# A Nanobody on the Surface of a Protein Arginine Phosphatase

The target is the low molecular weight protein arginine phosphatase from Eubacteriales.

Target sequence: MKVMFICTGNICRSAMAHRMLEKRVKDLNRDDIEVYSCGVFAYNGDEPTNQGIEVMKNYAVDLKAHRATNIHNSNIEDMDIILCATTSHKNNVINMYPDLEEKIFTIKEYVGYNKEDLDIADPWGLSTKVYENCAEEIDDCVEKIIDKI

Starting nanobody: QVQLQESGGGLVQAGGSLRLSCAASGGTVIIAIMGWFRQAPGKEREFVAASRVFEGNTYYADSVRGRFTISRDNAKNTVYLEMNSLKPEDTAVYYCAAGRRGKGYFDEPEQYNFWGQGTQVTVSS

Here is the predicted structure of the unmutated complex.
Amino acid sequence: MKVMFICTGNICRSAMAHRMLEKRVKDLNRDDIEVYSCGVFAYNGDEPTNQGIEVMKNYAVDLKAHRATNIHNSNIEDMDIILCATTSHKNNVINMYPDLEEKIFTIKEYVGYNKEDLDIADPWGLSTKVYENCAEEIDDCVEKIIDKI
Amino acid sequence: QVQLQESGGGLVQAGGSLRLSCAASGGTVIIAIMGWFRQAPGKEREFVAASRVFEGNTYYADSVRGRFTISRDNAKNTVYLEMNSLKPEDTAVYYCAAGRRGKGYFDEPEQYNFWGQGTQVTVSS
Repeated sequence: MKVMFICTGNICRSAMAHRMLEKRVKDLNRDDIEVYSCGVFAYNGDEPTNQGIEVMKNYAVDLKAHRATNIHNSNIEDMDIILCATTSHKNNVINMYPDLEEKIFTIKEYVGYNKEDLDIADPWGLSTKVYENCAEEIDDCVEKIIDKI
Repeated sequence: QVQLQESGGGLVQAGGSLRLSCAASGGTVIIAIMGWFRQAPGKEREFVAASRVFEGNTYYADSVRGRFTISRDNAKNTVYLEMNSLKPEDTAVYYCAAGRRGKGYFDEPEQYNFWGQGTQVTVSS
């Protein structure tokens, strides 16, 4: 099973989600699950933010090794499940890849959040505390994703 | 080579209003944030306001919150700063800035890759 996370730059939300799920998959010996990520407006090879690197230490994730991928340089068409950070990302990806619509969800939608609460706010440029809150929200989602796949 | 051109500065009496504009042109870099900094004589350049291009949040320095409004016209690659209830302390050169998505904080100059030449705002008492 191939799962892809998507956000804007692939250096904050989708980077954290990617590496958190990847770690869980490895810790559970789920060799049947492959995790990918990209960004709609990413620059290939961009490094993650310092705040994200710091916060991910609390989850035993070495985010420093993560490198961004632009959606147009990705293997998105091979994915079984596509999980976007926000409803806006979801709609944008459907417009680019309409044949994939049935595979495209927001992260929070996929795991059963209410329709009024389907977006993960962008922590980019903000404090480590904002990243901590974002990471807690993503960790909750990742826990539910692993139970569902 | 992204180029930024400010306009709209000038002299205004305290309590007055000005609207600054900044047009971005050229280059192939996807701009992720645009904002305004200012520098008064003898002081360091300080953050005024910023607008993220994607997911549309705006941010303000405490000294201008409630008086200044930043907005964007994505079709024209233009950012605006509407400055109301101006005070003599707002006298400075105002610089437009733009950046790609990077590692820093929105209120730090290092987040911004491209800078305008500045426009003078003078608020008389």

Every structure and binding effect described here was computed, not measured.

## CDR1 and the glycine of CDR3

The first round made two substitutions in the nanobody: isoleucine 30 to leucine in CDR1 and glycine 102 to tyrosine in CDR3. Ile30 had made a backbone hydrogen bond to the target's Tyr43, and Gly102 one to the target's Trp124. The result was a predicted loss, so the starting design remained the current lead. Leu30 now lay against Phe41, and Tyr102 against Thr8 and Trp124, but the whole binding pose shifted and the nanobody's Arg52 lost its hydrogen bonds to the backbone of Asp122 and Trp124. A bulky ring in place of a glycine may have forced the shift, though the pair cannot be separated.

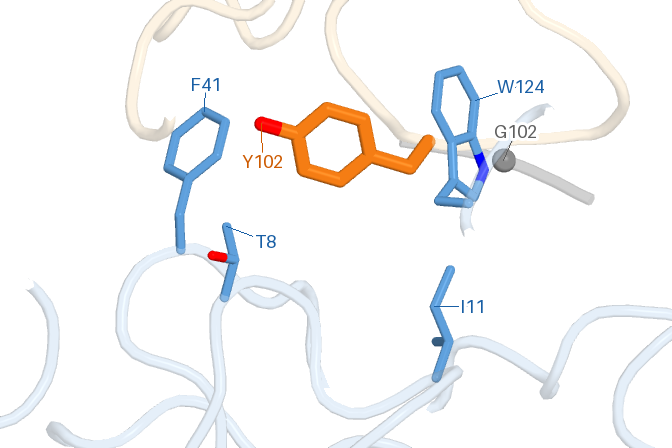
Glycine 102 to tyrosine, with the old side chain in gray, the new one in orange and the target's Thr8, Ile11, Phe41 and Trp124 in blue. These views use one predicted model apiece and draw its polar contacts as dashes; a bond that most other predictions lack is treated as absent in the text.

Next came valine 29 to tryptophan, also in CDR1. Val29 had only grazed the target's Tyr43. Computed binding went down sharply, and the lead was kept. The model found no reliable placement for the variant, so there are no new contacts to read. The likeliest reason is size: tryptophan is far larger than valine.

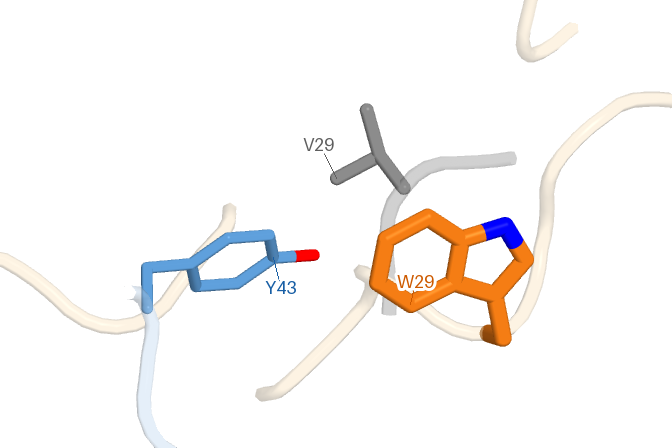
Valine 29 to tryptophan, laid onto the earlier design's pose, with the target's Tyr43.

## The CDR3 tip: positions 101 and 103

Lysine 103 to isoleucine was tried alone. The lysine had formed a salt bridge with the target's Glu47. The calculation strongly disfavored the change, which was dropped, and the interface could no longer be placed with confidence. Isoleucine has no charge to offer Glu47, which probably accounts for much of the loss.

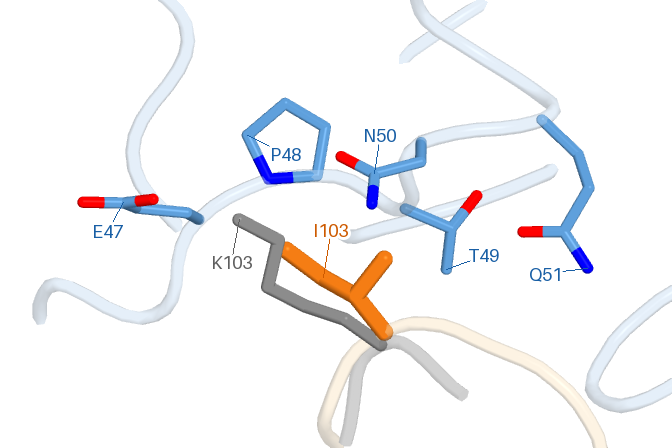
Lysine 103 to isoleucine, near the target's Glu47, Pro48, Thr49, Asn50 and Gln51.

The following round changed arginine 101 to lysine. This arginine had rested against Thr8, Ile11 and Trp124 of the target while forming a salt bridge with Asp122. Although the positive charge was kept, the predicted effect was strongly negative; the lead stood, and again no dependable pose emerged. Lysine lacks arginine's broad, flat end group, so it may have covered the neighboring Trp124 less well.

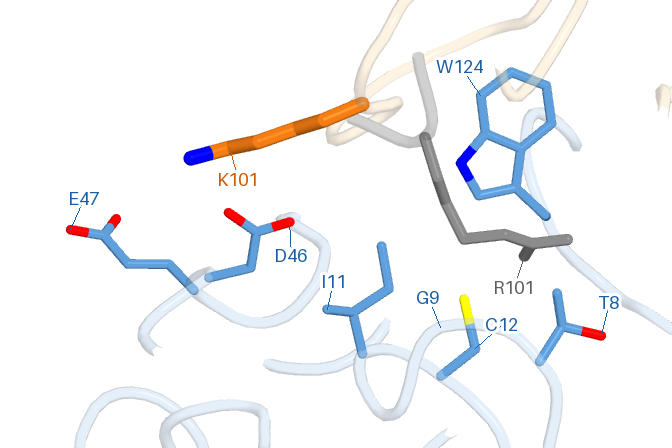
Arginine 101 to lysine, near the target's Thr8, Gly9, Ile11, Cys12, Asp46, Glu47 and Trp124.

Position 101 was then changed differently, arginine to tyrosine, together with asparagine 113 to glycine. Asn113 had no steady contact with the target. This pair brought a predicted gain and became the current lead. Tyr101 lay against Thr8, Gly9, Ile11 and Trp124, and the nanobody's Lys103 now also touched Asn50. Gly113 still touched nothing. An aromatic ring suits the surface around Ile11 and Trp124, a plausible reason for the gain, but the share owed to glycine 113 is unknown.

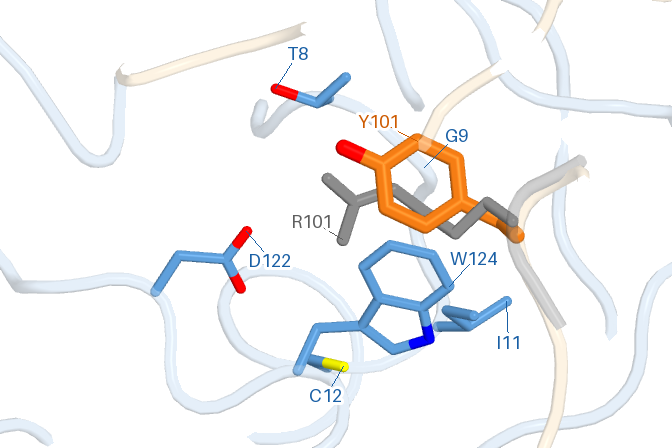
Arginine 101 to tyrosine, near the target's Thr8, Gly9, Ile11, Cys12, Asp122 and Trp124.

## The edge of CDR1, and the aromatic contacts

Threonine 28 to aspartate tested the margin of CDR1, where the threonine came only marginally close to the target's Tyr43. The calculation saw essentially no difference, and the lead was left unchanged. Asp28 was just as marginal, and the contact between Lys103 and Asn50 disappeared. With so little touching the target here, a neutral result is unsurprising.

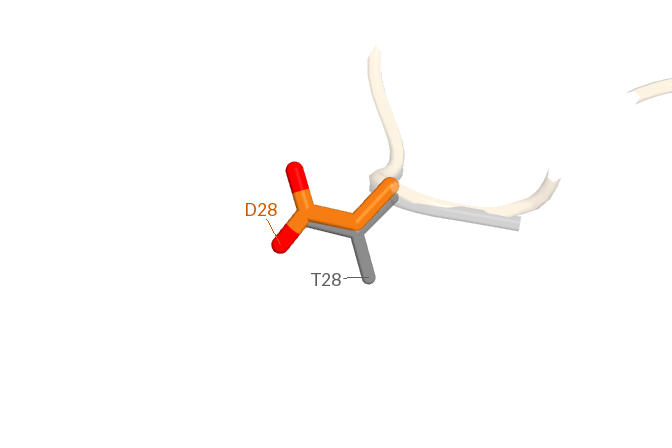
Threonine 28 to aspartate, with no target residue close enough to be drawn.

Two CDR3 tyrosines were replaced next: tyrosine 101 to arginine, restoring the original residue, and tyrosine 105 to isoleucine. Tyr101 had the contacts just described; Tyr105 lay against the target's Gln51 and Leu126. The pair was expected to be a much weaker binder and was discarded, with no trustworthy pose. Both changes removed an aromatic ring, which may be the common thread, but neither can be blamed separately.

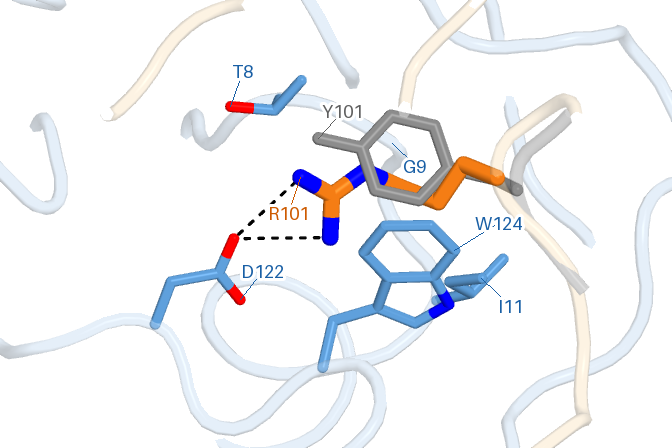
Tyrosine 101 to arginine, near the target's Thr8, Gly9, Ile11, Asp122 and Trp124.

A further pair joined threonine 28 to methionine with phenylalanine 54 to serine in CDR2. Thr28 was still marginal, while Phe54 pressed against Thr8 and Phe41 of the target. A large predicted loss followed, the lead was retained, and the modelled complex was again unreliable. Serine is small and polar and cannot replace a phenyl ring beside Phe41, a likely contributor, though methionine 28 was never tested by itself.

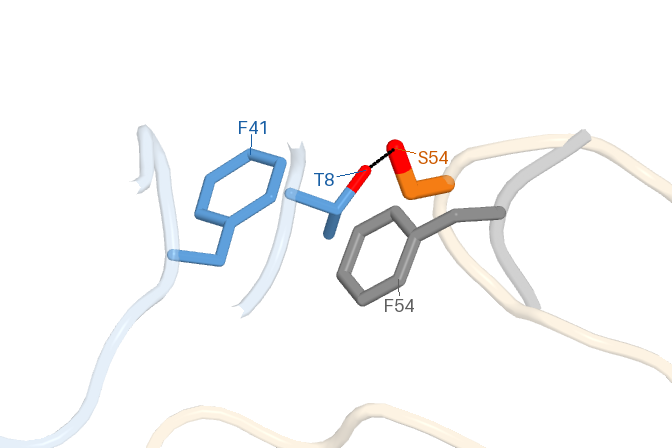
Phenylalanine 54 to serine, near the target's Thr8 and Phe41.

## Acidic partners: positions 100, 104 and 52

Arginine 100 to lysine was paired with glycine 104 to aspartate. Arg100 lay on the target's Tyr43 and formed a salt bridge with Asp46; Gly104 sat just within reach of Gln51 and Gly125. Computed binding went down, and the substitutions were not adopted. Lys100 kept both of arginine's contacts. Asp104 gained contacts with Thr49 and Trp124 and a hydrogen bond to Tyr131, while elsewhere Ile30 lost Tyr43 and Glu55 lost its hydrogen bond to Thr8. The contacts do not settle which change was responsible.

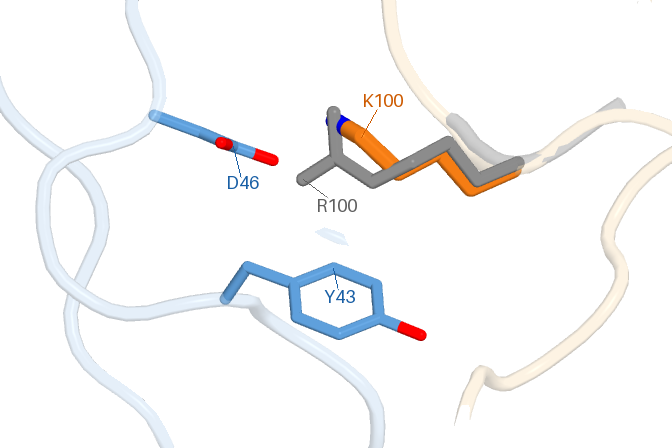
Arginine 100 to lysine, near the target's Tyr43 and Asp46.

Arginine 52 to glycine, in CDR2, was combined with aspartate 107 to tyrosine in CDR3. Arg52 made a salt bridge with the target's Asp122 and a hydrogen bond to its backbone; Asp107 had no steady contact. The calculation favored the pair, which became the current lead. Neither new residue touched the target steadily. Instead, the nanobody's Val53 reached Phe41, and Phe54 moved from Thr8 to Val40 and Ser88. These contacts do not explain why giving up a salt bridge was repaid, nor which substitution helped.

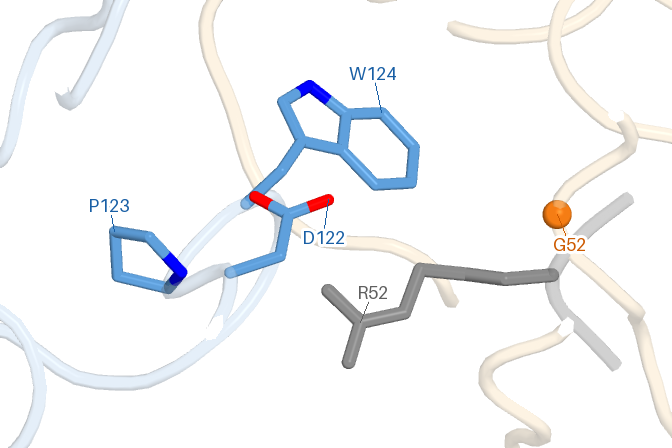
Arginine 52 to glycine, near the target's Asp122, Pro123 and Trp124.

## The CDR3 tip against Gln51 and Leu126

Arginine 100 to serine came with tyrosine 105 to phenylalanine. In the lead, Arg100 touched Tyr43 and Asp46 and held its salt bridge with Asp46, while Tyr105 rested on Leu126. The predicted effect was strongly negative, so both were rejected. Ser100 kept only Tyr43, and Phe105 moved to Gln51. Backbone hydrogen bonds from Lys103 to Asn50 and from Phe106 to Gly125 were also lost. Serine's lack of charge leaves Asp46 unpaired, one probable cause among several.

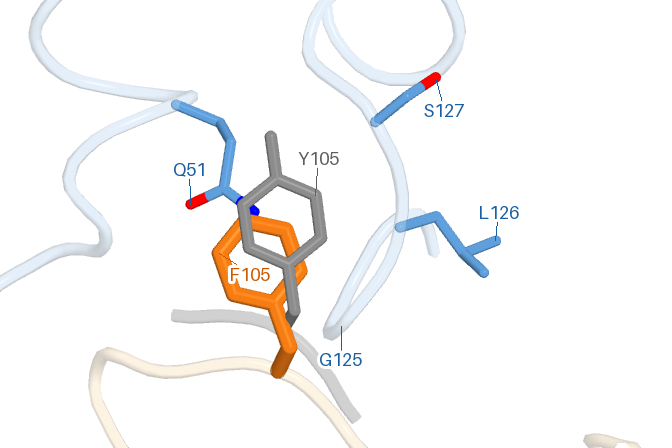
Tyrosine 105 to phenylalanine, near the target's Gln51, Gly125, Leu126 and Ser127.

The same two positions were changed again, arginine 100 to tyrosine and tyrosine 105 to lysine, starting from the same contacts. Here too the model predicted a large loss, and the lead held. No firm pose was obtained. Tyrosine cannot supply the positive charge that faced Asp46, and lysine cannot supply the ring that faced Leu126; either could have contributed.

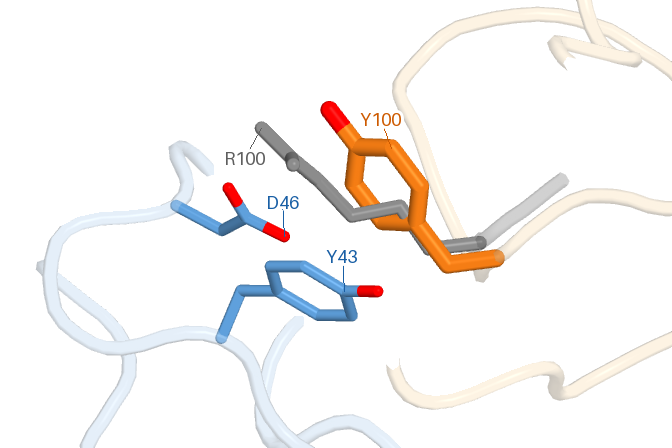
Arginine 100 to tyrosine, near the target's Tyr43 and Asp46.

Glycine 104 to arginine was a single substitution at a residue that only skirted the target's Gln51 and Gly125. It was expected to be a weaker binder, and glycine stayed. Arg104 came only marginally near Gly125. Phe54 returned to Thr8 and Asn57 gained a hydrogen bond to the backbone of Trp124, but Ile30 and Val53 both lost Phe41. The new side chain probably added bulk and charge without earning a contact of its own.

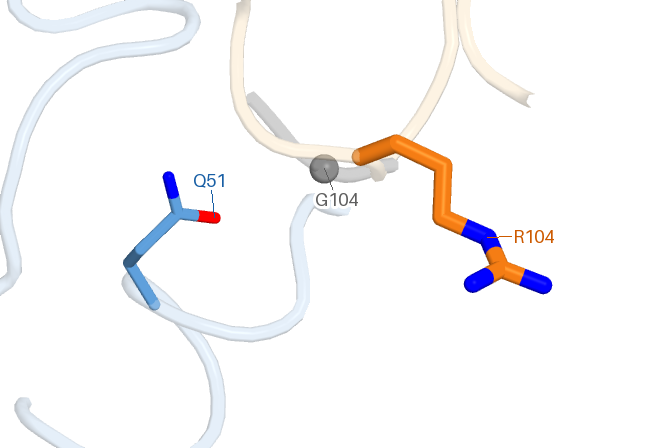
Glycine 104 to arginine, near the target's Gln51.

Lysine 103 to glycine and tyrosine 105 to arginine followed. Lys103 had a salt bridge with Glu47, contact with Asn50 and a backbone hydrogen bond to it; Tyr105 again lay on Leu126. Computed binding fell heavily, and neither change was carried forward. Gly103 only skimmed Thr49 and Gln51, and Arg105 shifted to Gly125. Losing the charge opposite Glu47 and the ring beside Leu126 together fits the result, without dividing the blame.

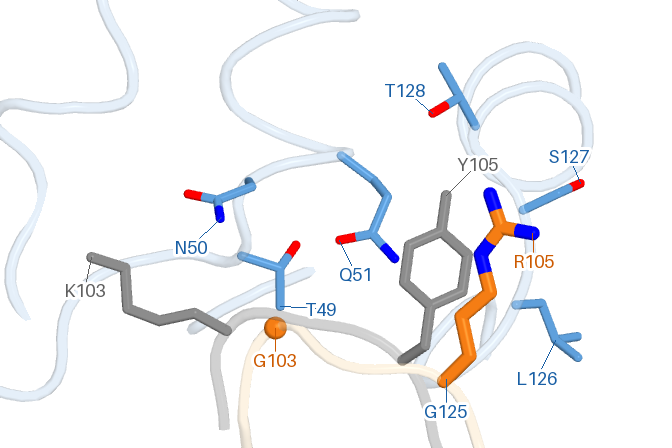
Lysine 103 to glycine and tyrosine 105 to arginine, near the target's Thr49, Asn50, Gln51, Gly125, Leu126, Ser127 and Thr128.

## Lysine 103 again, and the CDR2 turn

Lysine 103 to glycine returned with a different partner, alanine 32 to glycine in CDR1. Ala32 had only brushed Phe41. The outcome was a predicted loss, plain rather than large, and the lead survived. Gly32 touched nothing steadily, and Gly103 had only glancing proximity to Ile11, Thr49 and Trp124. Tyr101 did gain a hydrogen bond to Asp122. The missing salt bridge with Glu47 is again the likeliest cost, though alanine 32 may have mattered too.

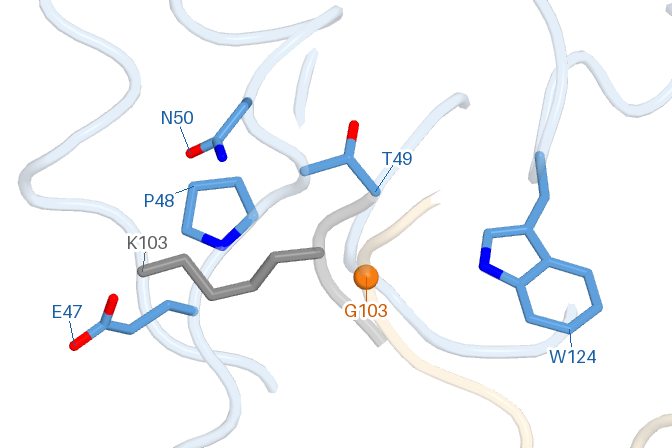
Lysine 103 to glycine, near the target's Glu47, Pro48, Thr49, Asn50 and Trp124.

Glycine 56 to proline altered CDR2 at a residue with no steady target contact. On its own it produced a predicted gain and became the current lead. Pro56 also touched nothing, but its neighbors changed: Phe54 returned to Thr8, Glu55 gained a hydrogen bond to His89, and Asn57 gained one to the backbone of Asp122. Proline is stiffer than glycine, so it may have helped hold the loop in a useful shape.

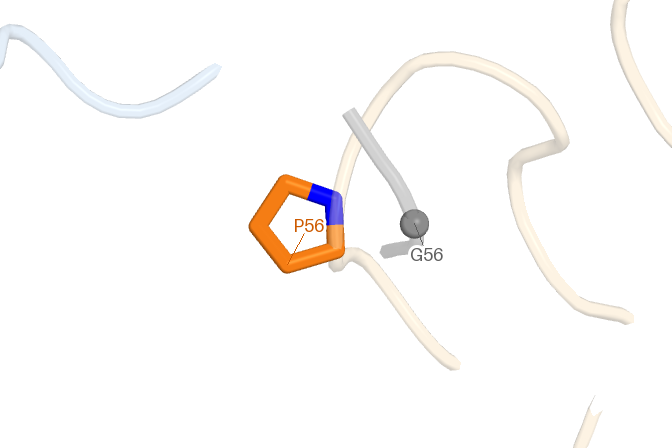
Glycine 56 to proline, with no target residue close enough to be drawn.

## Positions 101 and 105 once more

Tyrosine 101 to aspartate removed a ring that touched Thr8, Ile11 and Trp124 and hydrogen-bonded to Asp122. The calculation strongly disfavored it, the lead was unchanged, and the variant had no credible pose. Aspartate is small, and its negative charge would probably be unwelcome near the target's own Asp122.

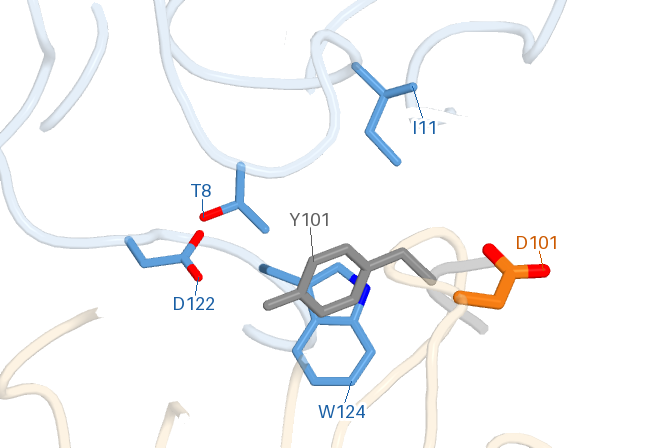
Tyrosine 101 to aspartate, near the target's Thr8, Ile11, Asp122 and Trp124.

Finally, tyrosine 105 to leucine was tested alone, replacing the side chain that lay on Leu126. It, too, was predicted to be a much weaker binder and was set aside. Leu105 merely approached Gln51, Gly125 and Leu126, while Tyr101 lost its hydrogen bond to Asp122 and Lys103 its backbone bond to Asn50. Leucine is greasy but has neither ring nor hydroxyl, which may be why it fell short.

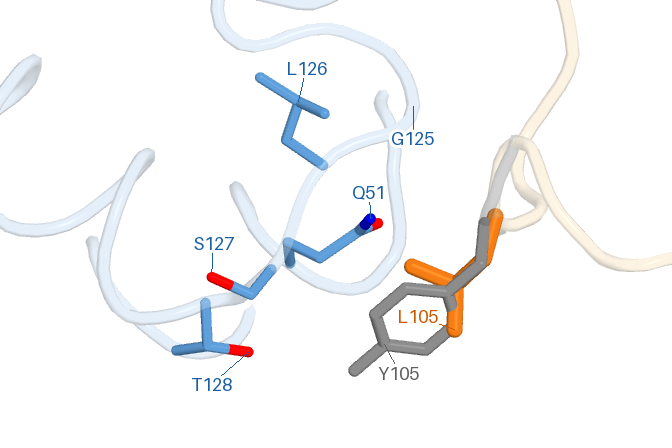
Tyrosine 105 to leucine, near the target's Gln51, Gly125, Leu126, Ser127 and Thr128.

The overall best is therefore the lead set by proline 56. It also carries tyrosine 101, glycine 113, glycine 52 and tyrosine 107, and shows a large predicted gain over the starting nanobody.

Final nanobody: QVQLQESGGGLVQAGGSLRLSCAASGGTVIIAIMGWFRQAPGKEREFVAASGVFEPNTYYADSVRGRFTISRDNAKNTVYLEMNSLKPEDTAVYYCAAGRYGKGYFYEPEQYGFWGQGTQVTVSS

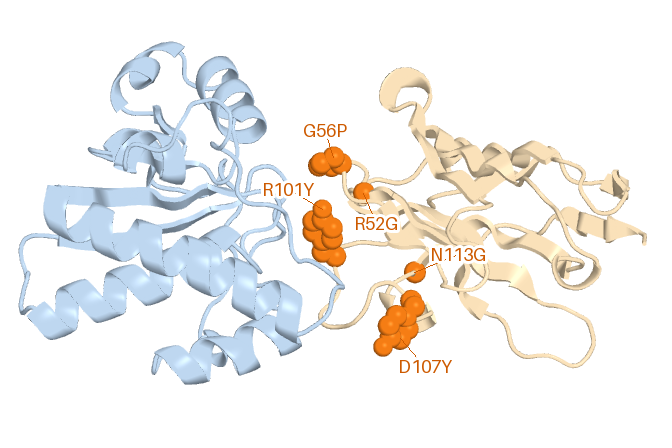
The whole final complex, target in pale blue and nanobody in pale orange, with the side chains that differ from the start as orange spheres.

## What this target wants from a binder

The predictions favor a CDR3 that carries most of the interface. Position 101 should be tyrosine, set against Thr8, Ile11 and Trp124; lysine and aspartate each failed alone, and arginine did worse in a pair. Position 105 also favors tyrosine, beside Leu126. Leucine alone was costly, and every other replacement there lost in company.

The target's acidic patch calls for positive charge. Lysine 103 faces Glu47, and its loss hurt alone and in pairs. Arginine 100 faces Asp46; its replacements all came in losing pairs, so its importance is likely rather than isolated. Glycine 104 is best left small: arginine lost alone, aspartate in a pair.

In CDR2, phenylalanine 54 appears useful against Thr8 and Phe41, on the evidence of one paired loss. Proline 56 helped by itself without touching the target. Arginine 52 proved dispensable when tyrosine 107 arrived with it, a reminder that a visible salt bridge is not always worth keeping.

What to avoid, as far as the calculations show, is tryptophan at position 29, an acid at 101, and the loss of charge at 103 or of the tyrosine at 105.